Interviewer: The target is the TetR-like C-terminal domain-containing protein from Streptococcus, and the binder is a nanobody. What are the starting sequences?

Designer: Both chains are numbered sequentially from their first residue. No binding was measured here: the structures and the effects of every mutation alike are a structure prediction model's output.

Target sequence: MKAQIGRASFYRYYSSLEDVLSQQSRHLMQEWGREFEANPQSTPDRVFQSLFQHFQEHKEFYSILYRYQLTQVIVDTIKEKIELTADLPNDVAYGKSFFAYAIFGWINEWISRGMTENPTQLNQLFQEQAGVILGTLQALYRQE
Starting nanobody: EVQLVESGGGLVQAGGSLRLSCVASGIRLSLFSIAWYRQPPGNERDWVATIDFIFPSYADSVKGRFTVSRDNAKNTLYLQMNSLEPEDTATYYCWDRNRDIWGQGTLVTVSS

Predicted complex (target, then binder):
Amino acid sequence: MKAQIGRASFYRYYSSLEDVLSQQSRHLMQEWGREFEANPQSTPDRVFQSLFQHFQEHKEFYSILYRYQLTQVIVDTIKEKIELTADLPNDVAYGKSFFAYAIFGWINEWISRGMTENPTQLNQLFQEQAGVILGTLQALYRQE
Amino acid sequence: EVQLVESGGGLVQAGGSLRLSCVASGIRLSLFSIAWYRQPPGNERDWVATIDFIFPSYADSVKGRFTVSRDNAKNTLYLQMNSLEPEDTATYYCWDRNRDIWGQGTLVTVSS
């Protein structure tokens, strides 16, 4: 049975769904950030493992974003967490954007492959691969 | 109590260097959005530098001369100031934006 939906009703329905998922994603990320900052054992080197744990703990929700092609919500939430705002100096804004999309790409690929690694394993892979990429880029610029 | 305490200010000749410290007590130094501001005599507070997780950023007037950093083991934010100019004379404050906590400030005077 096919539902007859007018153009305006169709767009209003999808906008409402995206709004709900965006609000929930923002809420979850804000809650993760608050809990991470409140934990006395939190240190910079534990940020990524804690973040990957957060995504695994909410795997069902984040898989919904992937299934409905709404994963832009994830990168938007990351941008908000690191305060990528219009008033930043351009070089800072470009760096934050680069970082947000890099983290998003890593997480999105993990989700798309079924999130088979646990957060500790994923964090180790992340550190290794990020180190290789950064080292390669630095070596490229030092050839002069 | 919960507070931020700056230290390391003083009198220095132009071209000199100072390192400021901001020690958090009663709380862990915030990982996100902690900053240095300065207030020149008779003026409003101006942003100097922020460290937001791993992202330092600097006001144009201090780029290349100042470096913000943190030492989490010592619960301390640093501002290394090199090639100081008389225009850098100000009271320097650290600010934890997420908690909206300011330190009391440390005075830096740069003589010509």

Interviewer: Is the mutant with isoleucine in place of Leu31 and leucine in place of Phe53 predicted to be better, worse or the same as the working design?

Designer: About the same, by prediction, so the starting design stays. Leu31, in the first binding loop (CDR1), packs on the target's Phe36 and Pro44, and its backbone hydrogen-bonds to the target's Glu37. Ile31 keeps all that and adds Ser42 and Thr43. Phe53, in CDR2, packs on the target's Pro44, Val47, Phe48 and Phe99; Leu53 keeps only Val47 and Phe99. Perhaps the gains and losses offset each other, since both replacements remain greasy.

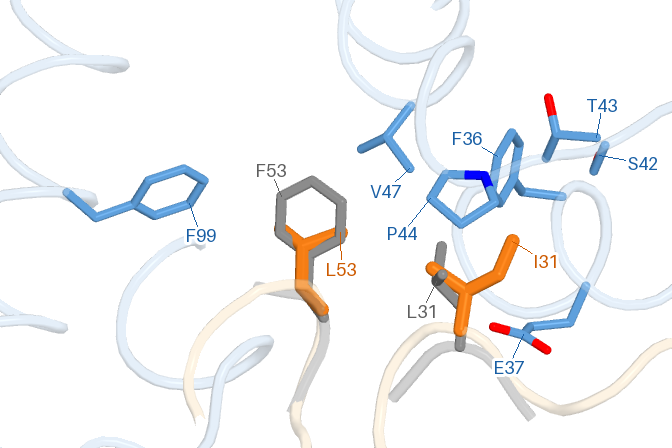
Isoleucine in place of Leu31 and leucine in place of Phe53, with old side chains gray, new ones orange and target residues, including Phe36, Pro44 and Phe99, blue. Only one of the repeated predictions is pictured each time, with dashes for its possible hydrogen bonds; the text counts only contacts that most of the models share.

Interviewer: Is the mutant with tyrosine in place of Ser57 predicted to bind worse than the working design?

Designer: No, it's predicted to bind better, and it becomes the working design. Ser57 is a small CDR2 residue resting on the target's Val92. Tyr57 still packs there and also covers the target's Leu88. The likely benefit is size: a broad aromatic ring buries more of this apolar patch than serine can.

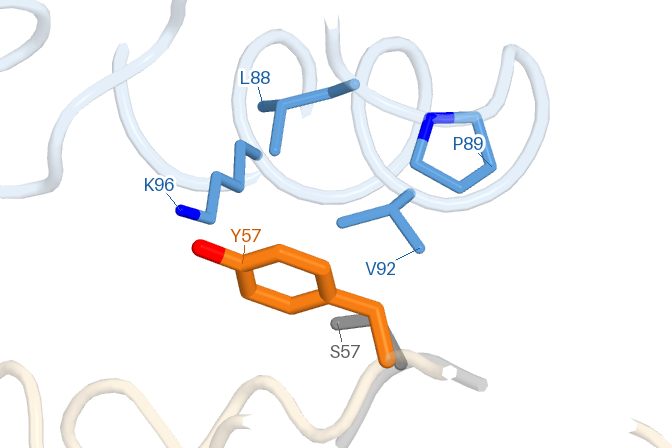
Tyrosine in place of Ser57, near the target's Leu88, Pro89, Val92 and Lys96.

Interviewer: What happens to predicted affinity when tyrosine is introduced in place of Phe53?

Designer: It holds about steady, so the mutation isn't carried forward. Tyr53 gives up Phe53's packing on the target's Phe48 but keeps Pro44, Val47 and Phe99. Its side chain also hydrogen-bonds to the backbone of the target's Pro44. That polar contact may roughly pay for the lost packing.

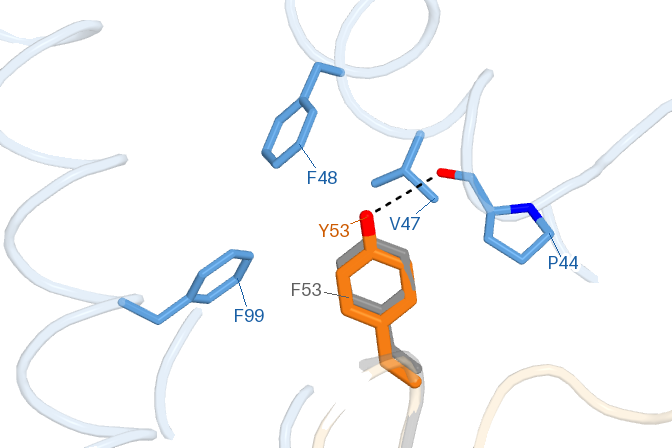
Tyrosine in place of Phe53, beside the target's Pro44, Val47, Phe48 and Phe99.

Interviewer: Is the mutant combining tyrosine in place of Phe53 with serine in place of Arg99 better, worse or the same?

Designer: The same, or nearly so, in the prediction; the working design is unchanged. Tyr53 makes the contacts it makes alone. Arg99, in CDR3, only grazes the target's Glu37, and Ser99 has no lasting contact. Ser33 also loses its hydrogen bond to the target's Glu83. Arg99 seems to contribute little here, as a marginal contact would suggest.

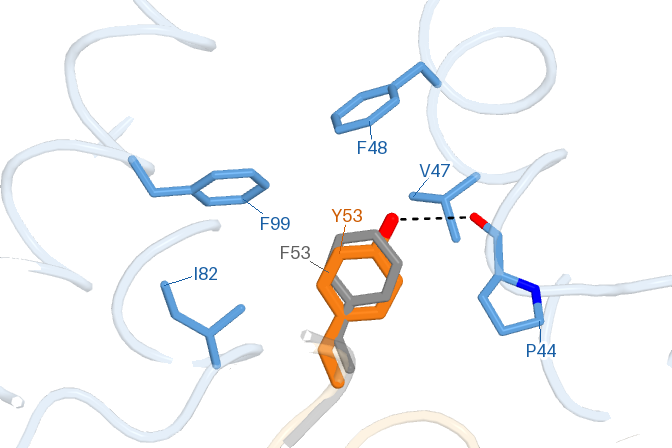
Tyrosine in place of Phe53 from the double mutant, with the target's Pro44, Val47, Phe48, Ile82 and Phe99.

Interviewer: Is the mutant with serine in place of Asp52 and lysine in place of Phe53 predicted to bind worse than the working design?

Designer: Yes, far worse, and it's dropped. In the working design, Asp52 forms a salt bridge with the target's Lys96, despite sitting near the like-charged Glu83, while Phe53 fills its apolar pocket. The model finds no reliable placement for the mutant, so its new contacts can't be read. Serine can't supply the salt bridge, and lysine brings charge to a greasy site; either could hurt, and the pair doesn't say which does.

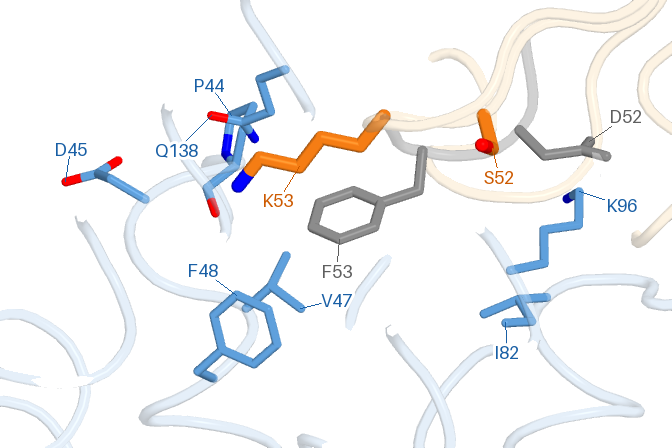
Serine in place of Asp52 and lysine in place of Phe53, with target residues including Pro44, Val47, Phe48 and Lys96.

Interviewer: What happens to predicted affinity when leucine replaces Ile54?

Designer: Affinity holds about steady, and the working design stays. Ile54, in CDR2, packs on the target's Phe99, and Leu54 does the same. The two side chains are equally apolar and alike in size, which probably explains the match.

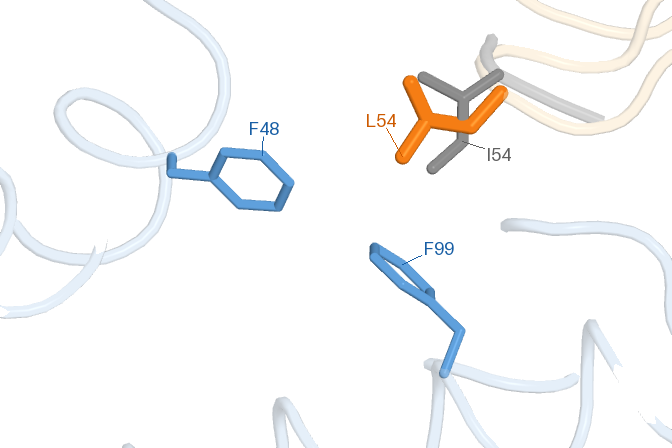
Leucine in place of Ile54, against the target's Phe48 and Phe99.

Interviewer: Is the mutant with valine in place of both Phe55 and Pro56 better, worse or the same?

Designer: Far worse, according to the prediction, so neither mutation is kept. Phe55, in CDR2, packs on the target's Lys96 and Phe99; its neighbor Pro56 makes only slight contact with Val92. The mutant has no dependable predicted pose. Losing the aromatic ring of Phe55 may be costly, but the two changes aren't separated.

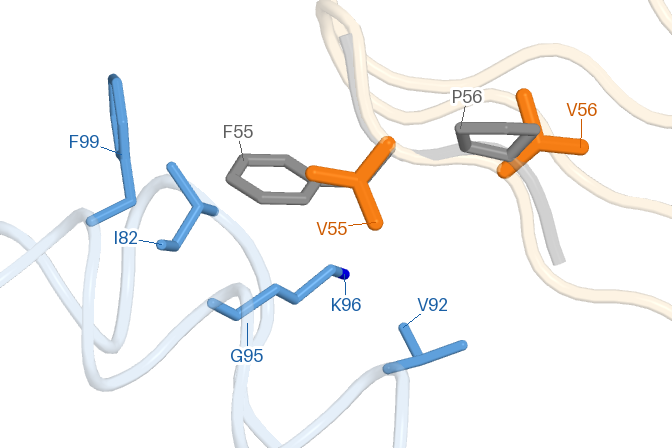
Valine in place of Phe55 and Pro56, laid onto the earlier design's pose near the target's Val92, Gly95, Lys96 and Phe99.

Interviewer: Is the mutant with valine in place of Leu31 and histidine in place of Arg99 predicted to bind worse than the working design?

Designer: No, better, and both mutations enter the working design. Val31 keeps Leu31's packing on the target's Phe36 and Pro44 and its backbone hydrogen bond to Glu37, and adds Thr43. His99 touches Glu37 as lightly as Arg99 did. Nearby, Phe32 now packs on the target's Trp32, Phe36 and Val47, although Ser33 loses its hydrogen bond to Glu83. The fuller burial of Phe32 may be what helps, but credit can't be divided between the mutations.

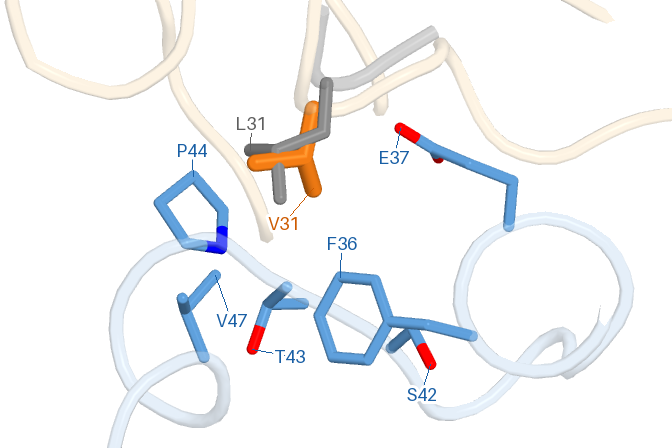
Valine in place of Leu31, from the double mutant, with the target's Phe36, Glu37, Thr43, Pro44 and Val47.

Interviewer: What happens to predicted affinity when tyrosine replaces Arg28 and asparagine replaces Ser30?

Designer: It falls sharply, and the working design stays as it was. Arg28's side chain hydrogen-bonds to the backbone of the target's Pro40 and packs on that residue; Tyr28 keeps only the packing. Asn30, like Ser30, merely brushes Glu37. The backbone hydrogen bonds from Val31 and Phe32 to Glu37 also disappear. Losing those polar links plausibly weakens the CDR1 contact, though the pair doesn't show which mutation is responsible.

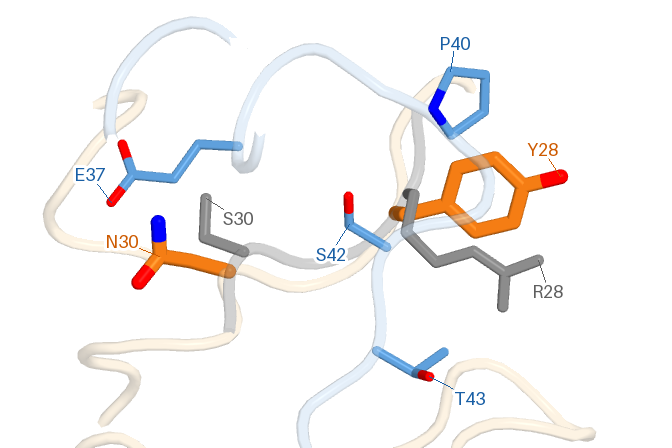
Tyrosine in place of Arg28 and asparagine in place of Ser30, near the target's Glu37, Pro40, Ser42 and Thr43.

Interviewer: Is the mutant with phenylalanine in place of Val31 and histidine in place of Tyr57 better, worse or the same?

Designer: Far worse, as predicted, so it's set aside. Val31 packs on the target's Phe36, Thr43 and Pro44, and Tyr57 covers Leu88 and Val92. With no trustworthy pose for the mutant, the fate of those contacts is unknown. Phenylalanine may be too bulky, and histidine is a smaller, more polar ring than tyrosine, but this pair can't assign the blame.

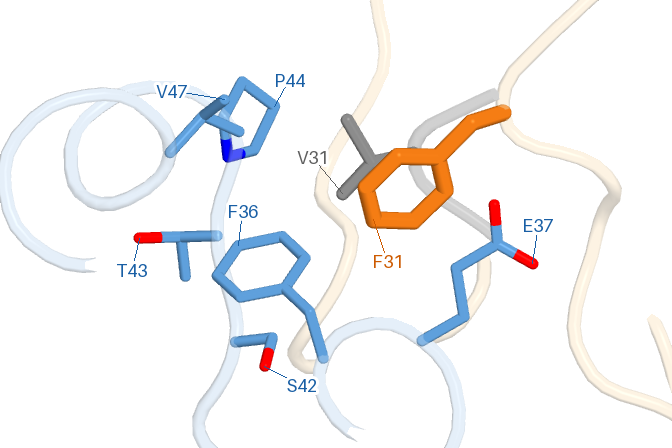
Phenylalanine in place of Val31, from the double mutant, with the target's Phe36, Glu37, Thr43, Pro44 and Val47.

Interviewer: Is the mutant with glutamine in place of Phe55 and isoleucine in place of Tyr57 predicted to bind worse than the working design?

Designer: Yes, far worse, and the working design is retained. Phe55 now packs on the target's Gly95, Lys96 and Phe99, with Tyr57 beside it on Leu88 and Val92. The mutant removes both rings, and the model can't place it with confidence. Reduced aromatic coverage is a reasonable suspicion, but the individual effects remain unresolved.

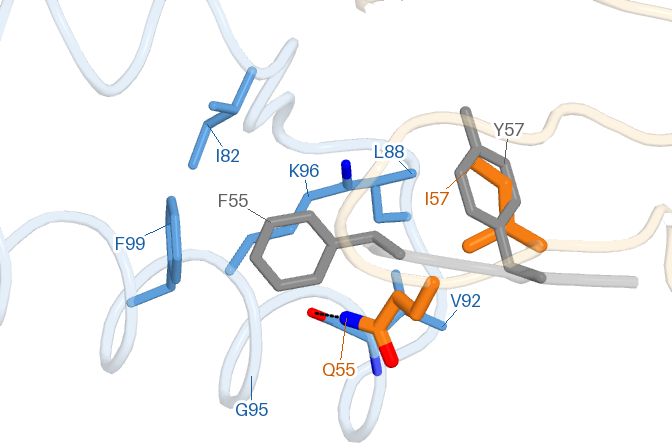
Glutamine in place of Phe55 and isoleucine in place of Tyr57, with the target's Leu88, Val92, Gly95, Lys96 and Phe99.

Interviewer: What happens to predicted affinity when tyrosine replaces Phe55?

Designer: It stays about level, so the mutation isn't adopted. Tyr55 loses the listed packing on the target's Gly95, Lys96 and Phe99, but its side chain hydrogen-bonds to the backbone of Val92. CDR1 shifts its contacts too: Phe32 loses its backbone hydrogen bond to Glu37, while Ser30 gains one to that residue. The new polar contacts may compensate for what is lost.

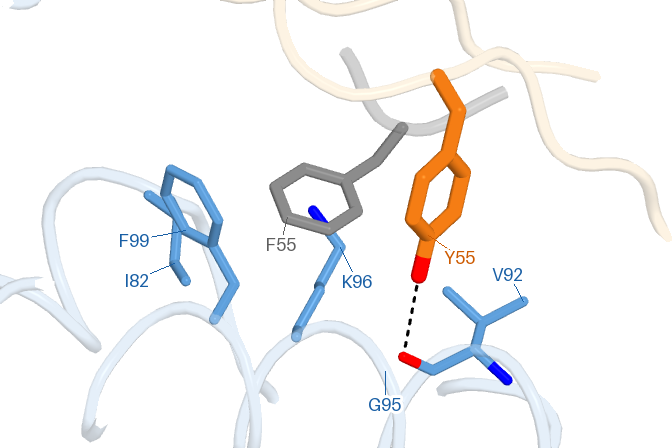
Tyrosine in place of Phe55, near the target's Ile82, Val92, Gly95, Lys96 and Phe99.

Interviewer: Is the mutant with threonine in place of Phe53 better, worse or the same?

Designer: About the same in the prediction, and the working design doesn't change. Phe53 packs on the target's Pro44, Val47, Phe48 and Phe99; the smaller Thr53 reaches only Val47. Arg28 and Ser30 gain hydrogen bonds to Ser42's backbone and to Glu37, which might offset some of that loss. Still, the contacts alone don't fully explain why so much packing can go at so little cost.

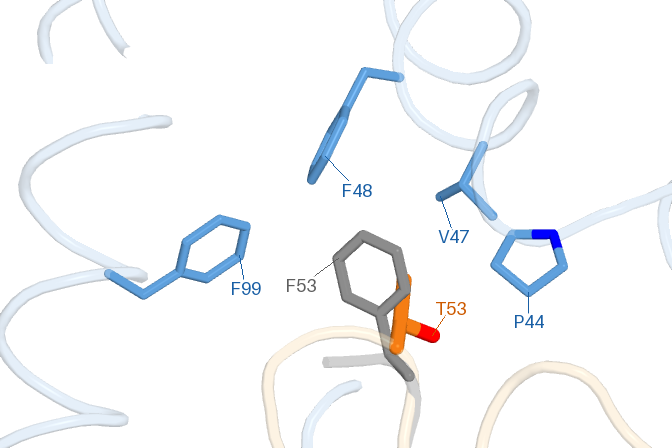
Threonine in place of Phe53, with the target's Pro44, Val47, Phe48 and Phe99.

Interviewer: Is the mutant with aspartate in place of Phe32 predicted to bind worse than the working design?

Designer: Yes, worse, so Phe32 stays. This CDR1 residue packs on the target's Trp32, Phe36, Val47 and Lys81, and its backbone hydrogen-bonds to Glu37. Asp32 makes no lasting target contact, and Val31 loses its own backbone bond to Glu37. A small, negatively charged side chain is probably a poor substitute for an aromatic ring on this largely greasy surface.

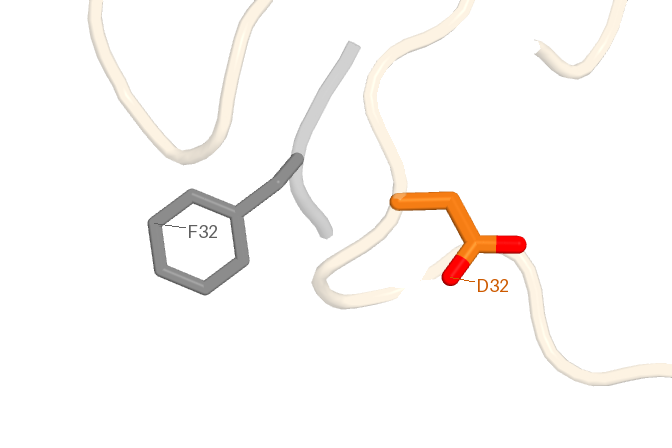
Aspartate in place of Phe32, with the old binder laid onto the new pose and no target residue close enough to be drawn.

Interviewer: What happens to predicted affinity when phenylalanine alone replaces Val31?

Designer: Affinity falls, and valine is kept. Phe31 actually touches more of the target, adding Glu37 and Ser42 to Val31's contacts, and it preserves the backbone hydrogen bond. But Phe32 loses its packing on Phe36 and Val47, and Phe53 loses Phe99. The larger ring may crowd its neighbors. On its own, this mutation is predicted to be less damaging than when paired with histidine at position 57.

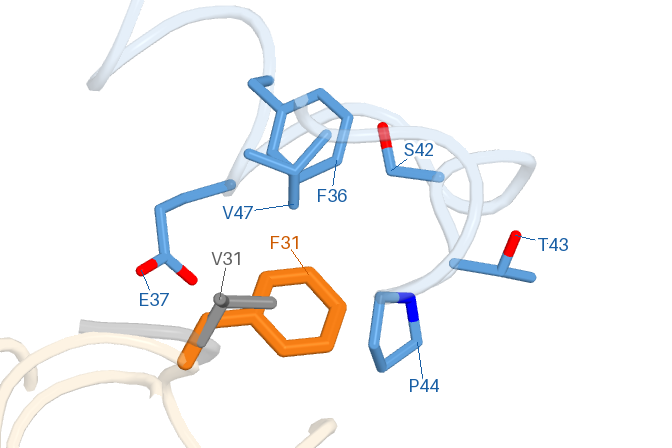
Phenylalanine in place of Val31, with the target's Phe36, Glu37, Ser42, Thr43, Pro44 and Val47.

Interviewer: Is the mutant with glycine in place of Ser30 and proline in place of Asn98 better, worse or the same?

Designer: Better, by prediction, and both mutations join the working design. Gly30 grazes the target's Glu37 just as Ser30 did. In CDR3, Asn98 barely reaches Glu37, whereas Pro98 packs on it, and the neighboring His99 gains a side-chain hydrogen bond to Glu37's backbone. Those firmer CDR3 contacts may account for the gain, though the glycine's share isn't isolated.

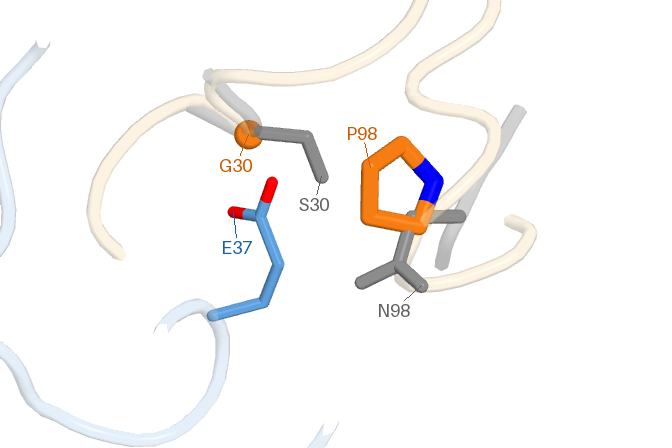
Proline in place of Asn98 and glycine in place of Ser30, around the target's Glu37.

Interviewer: Is the mutant with valine in place of Ile34 predicted to bind worse than the working design?

Designer: No, they're comparable, and the working design keeps isoleucine. Ile34 has no lasting contact with the target, and neither does Val34. A slight trim of an apolar side chain away from the interface would be expected to matter little.

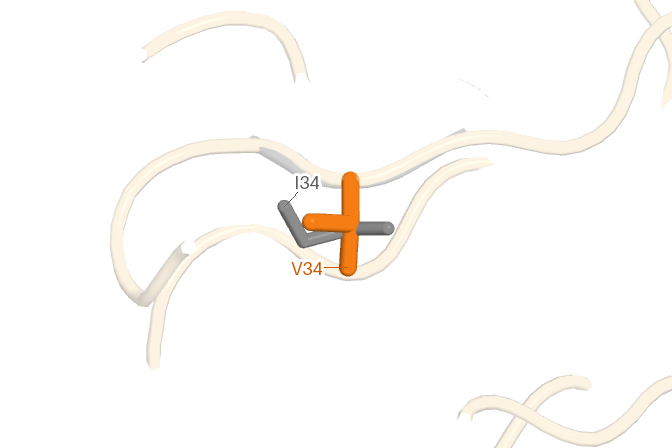
Valine in place of Ile34, where no target residue is close enough to be drawn.

Interviewer: What happens to predicted affinity when lysine replaces Val31?

Designer: It falls steeply, so the mutation is rejected. Lys31 gains side-chain hydrogen bonds to the backbones of the target's Phe36, Glu37 and Asn39, and retains its own backbone bond to Glu37. However, Phe32 loses Val47 and His99 loses its hydrogen bond to Glu37. Placing a charge among apolar groups may be costly, but the contact list doesn't fully explain so large a drop.

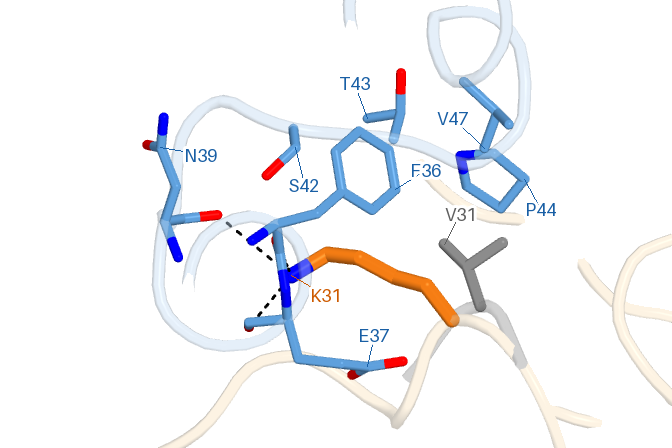
Lysine in place of Val31, with the target's Phe36, Glu37, Asn39, Ser42, Thr43, Pro44 and Val47.

Interviewer: Which design stands as the overall best, and how does it compare with the start?

Designer: It's the one carrying Gly30, Val31, Tyr57, Pro98 and His99, predicted to bind far better than the start, with a confidently modelled interface.

Final nanobody: EVQLVESGGGLVQAGGSLRLSCVASGIRLGVFSIAWYRQPPGNERDWVATIDFIFPYYADSVKGRFTVSRDNAKNTLYLQMNSLEPEDTATYYCWDRPHDIWGQGTLVTVSS

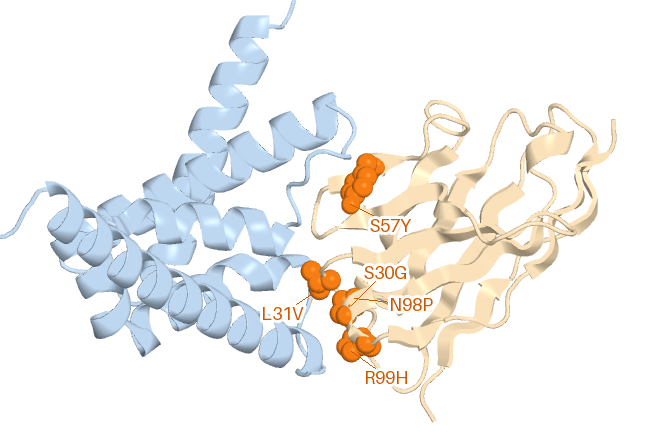
The whole final complex, with the target pale blue, the binder pale orange and the side chains that differ from the start shown as orange spheres.

Interviewer: What does this target want from a binder?

Designer: The predictions favor a greasy, partly aromatic surface held in place by a few polar contacts. At position 31, they favor a mid-sized aliphatic side chain against the target's Phe36 and Pro44; phenylalanine is worse and lysine far worse. Position 32 wants its aromatic ring, not aspartate.

In CDR2, position 55 accepts phenylalanine or tyrosine. Valine and glutamine appear only in failing pairs, so caution is wise there. Tyrosine at 57 clearly improves on serine, while histidine and isoleucine remain doubtful for the same reason. Position 53 is forgiving: tyrosine and threonine both hold steady, though lysine, tested alongside the loss of Asp52, does not. Isoleucine or leucine suits position 54.

For polar contacts, it looks prudent to keep Asp52 facing the target's Lys96, Arg97 facing Glu83, and Arg28 near Pro40, though none of these is tested alone. Pro98 and His99 fit well beside Glu37, but both arrive in pairs, so their separate worth is unsettled. Above all, the predictions advise against putting charge into the greasy CDR1 contact, and against judging a mutation by its number of contacts alone.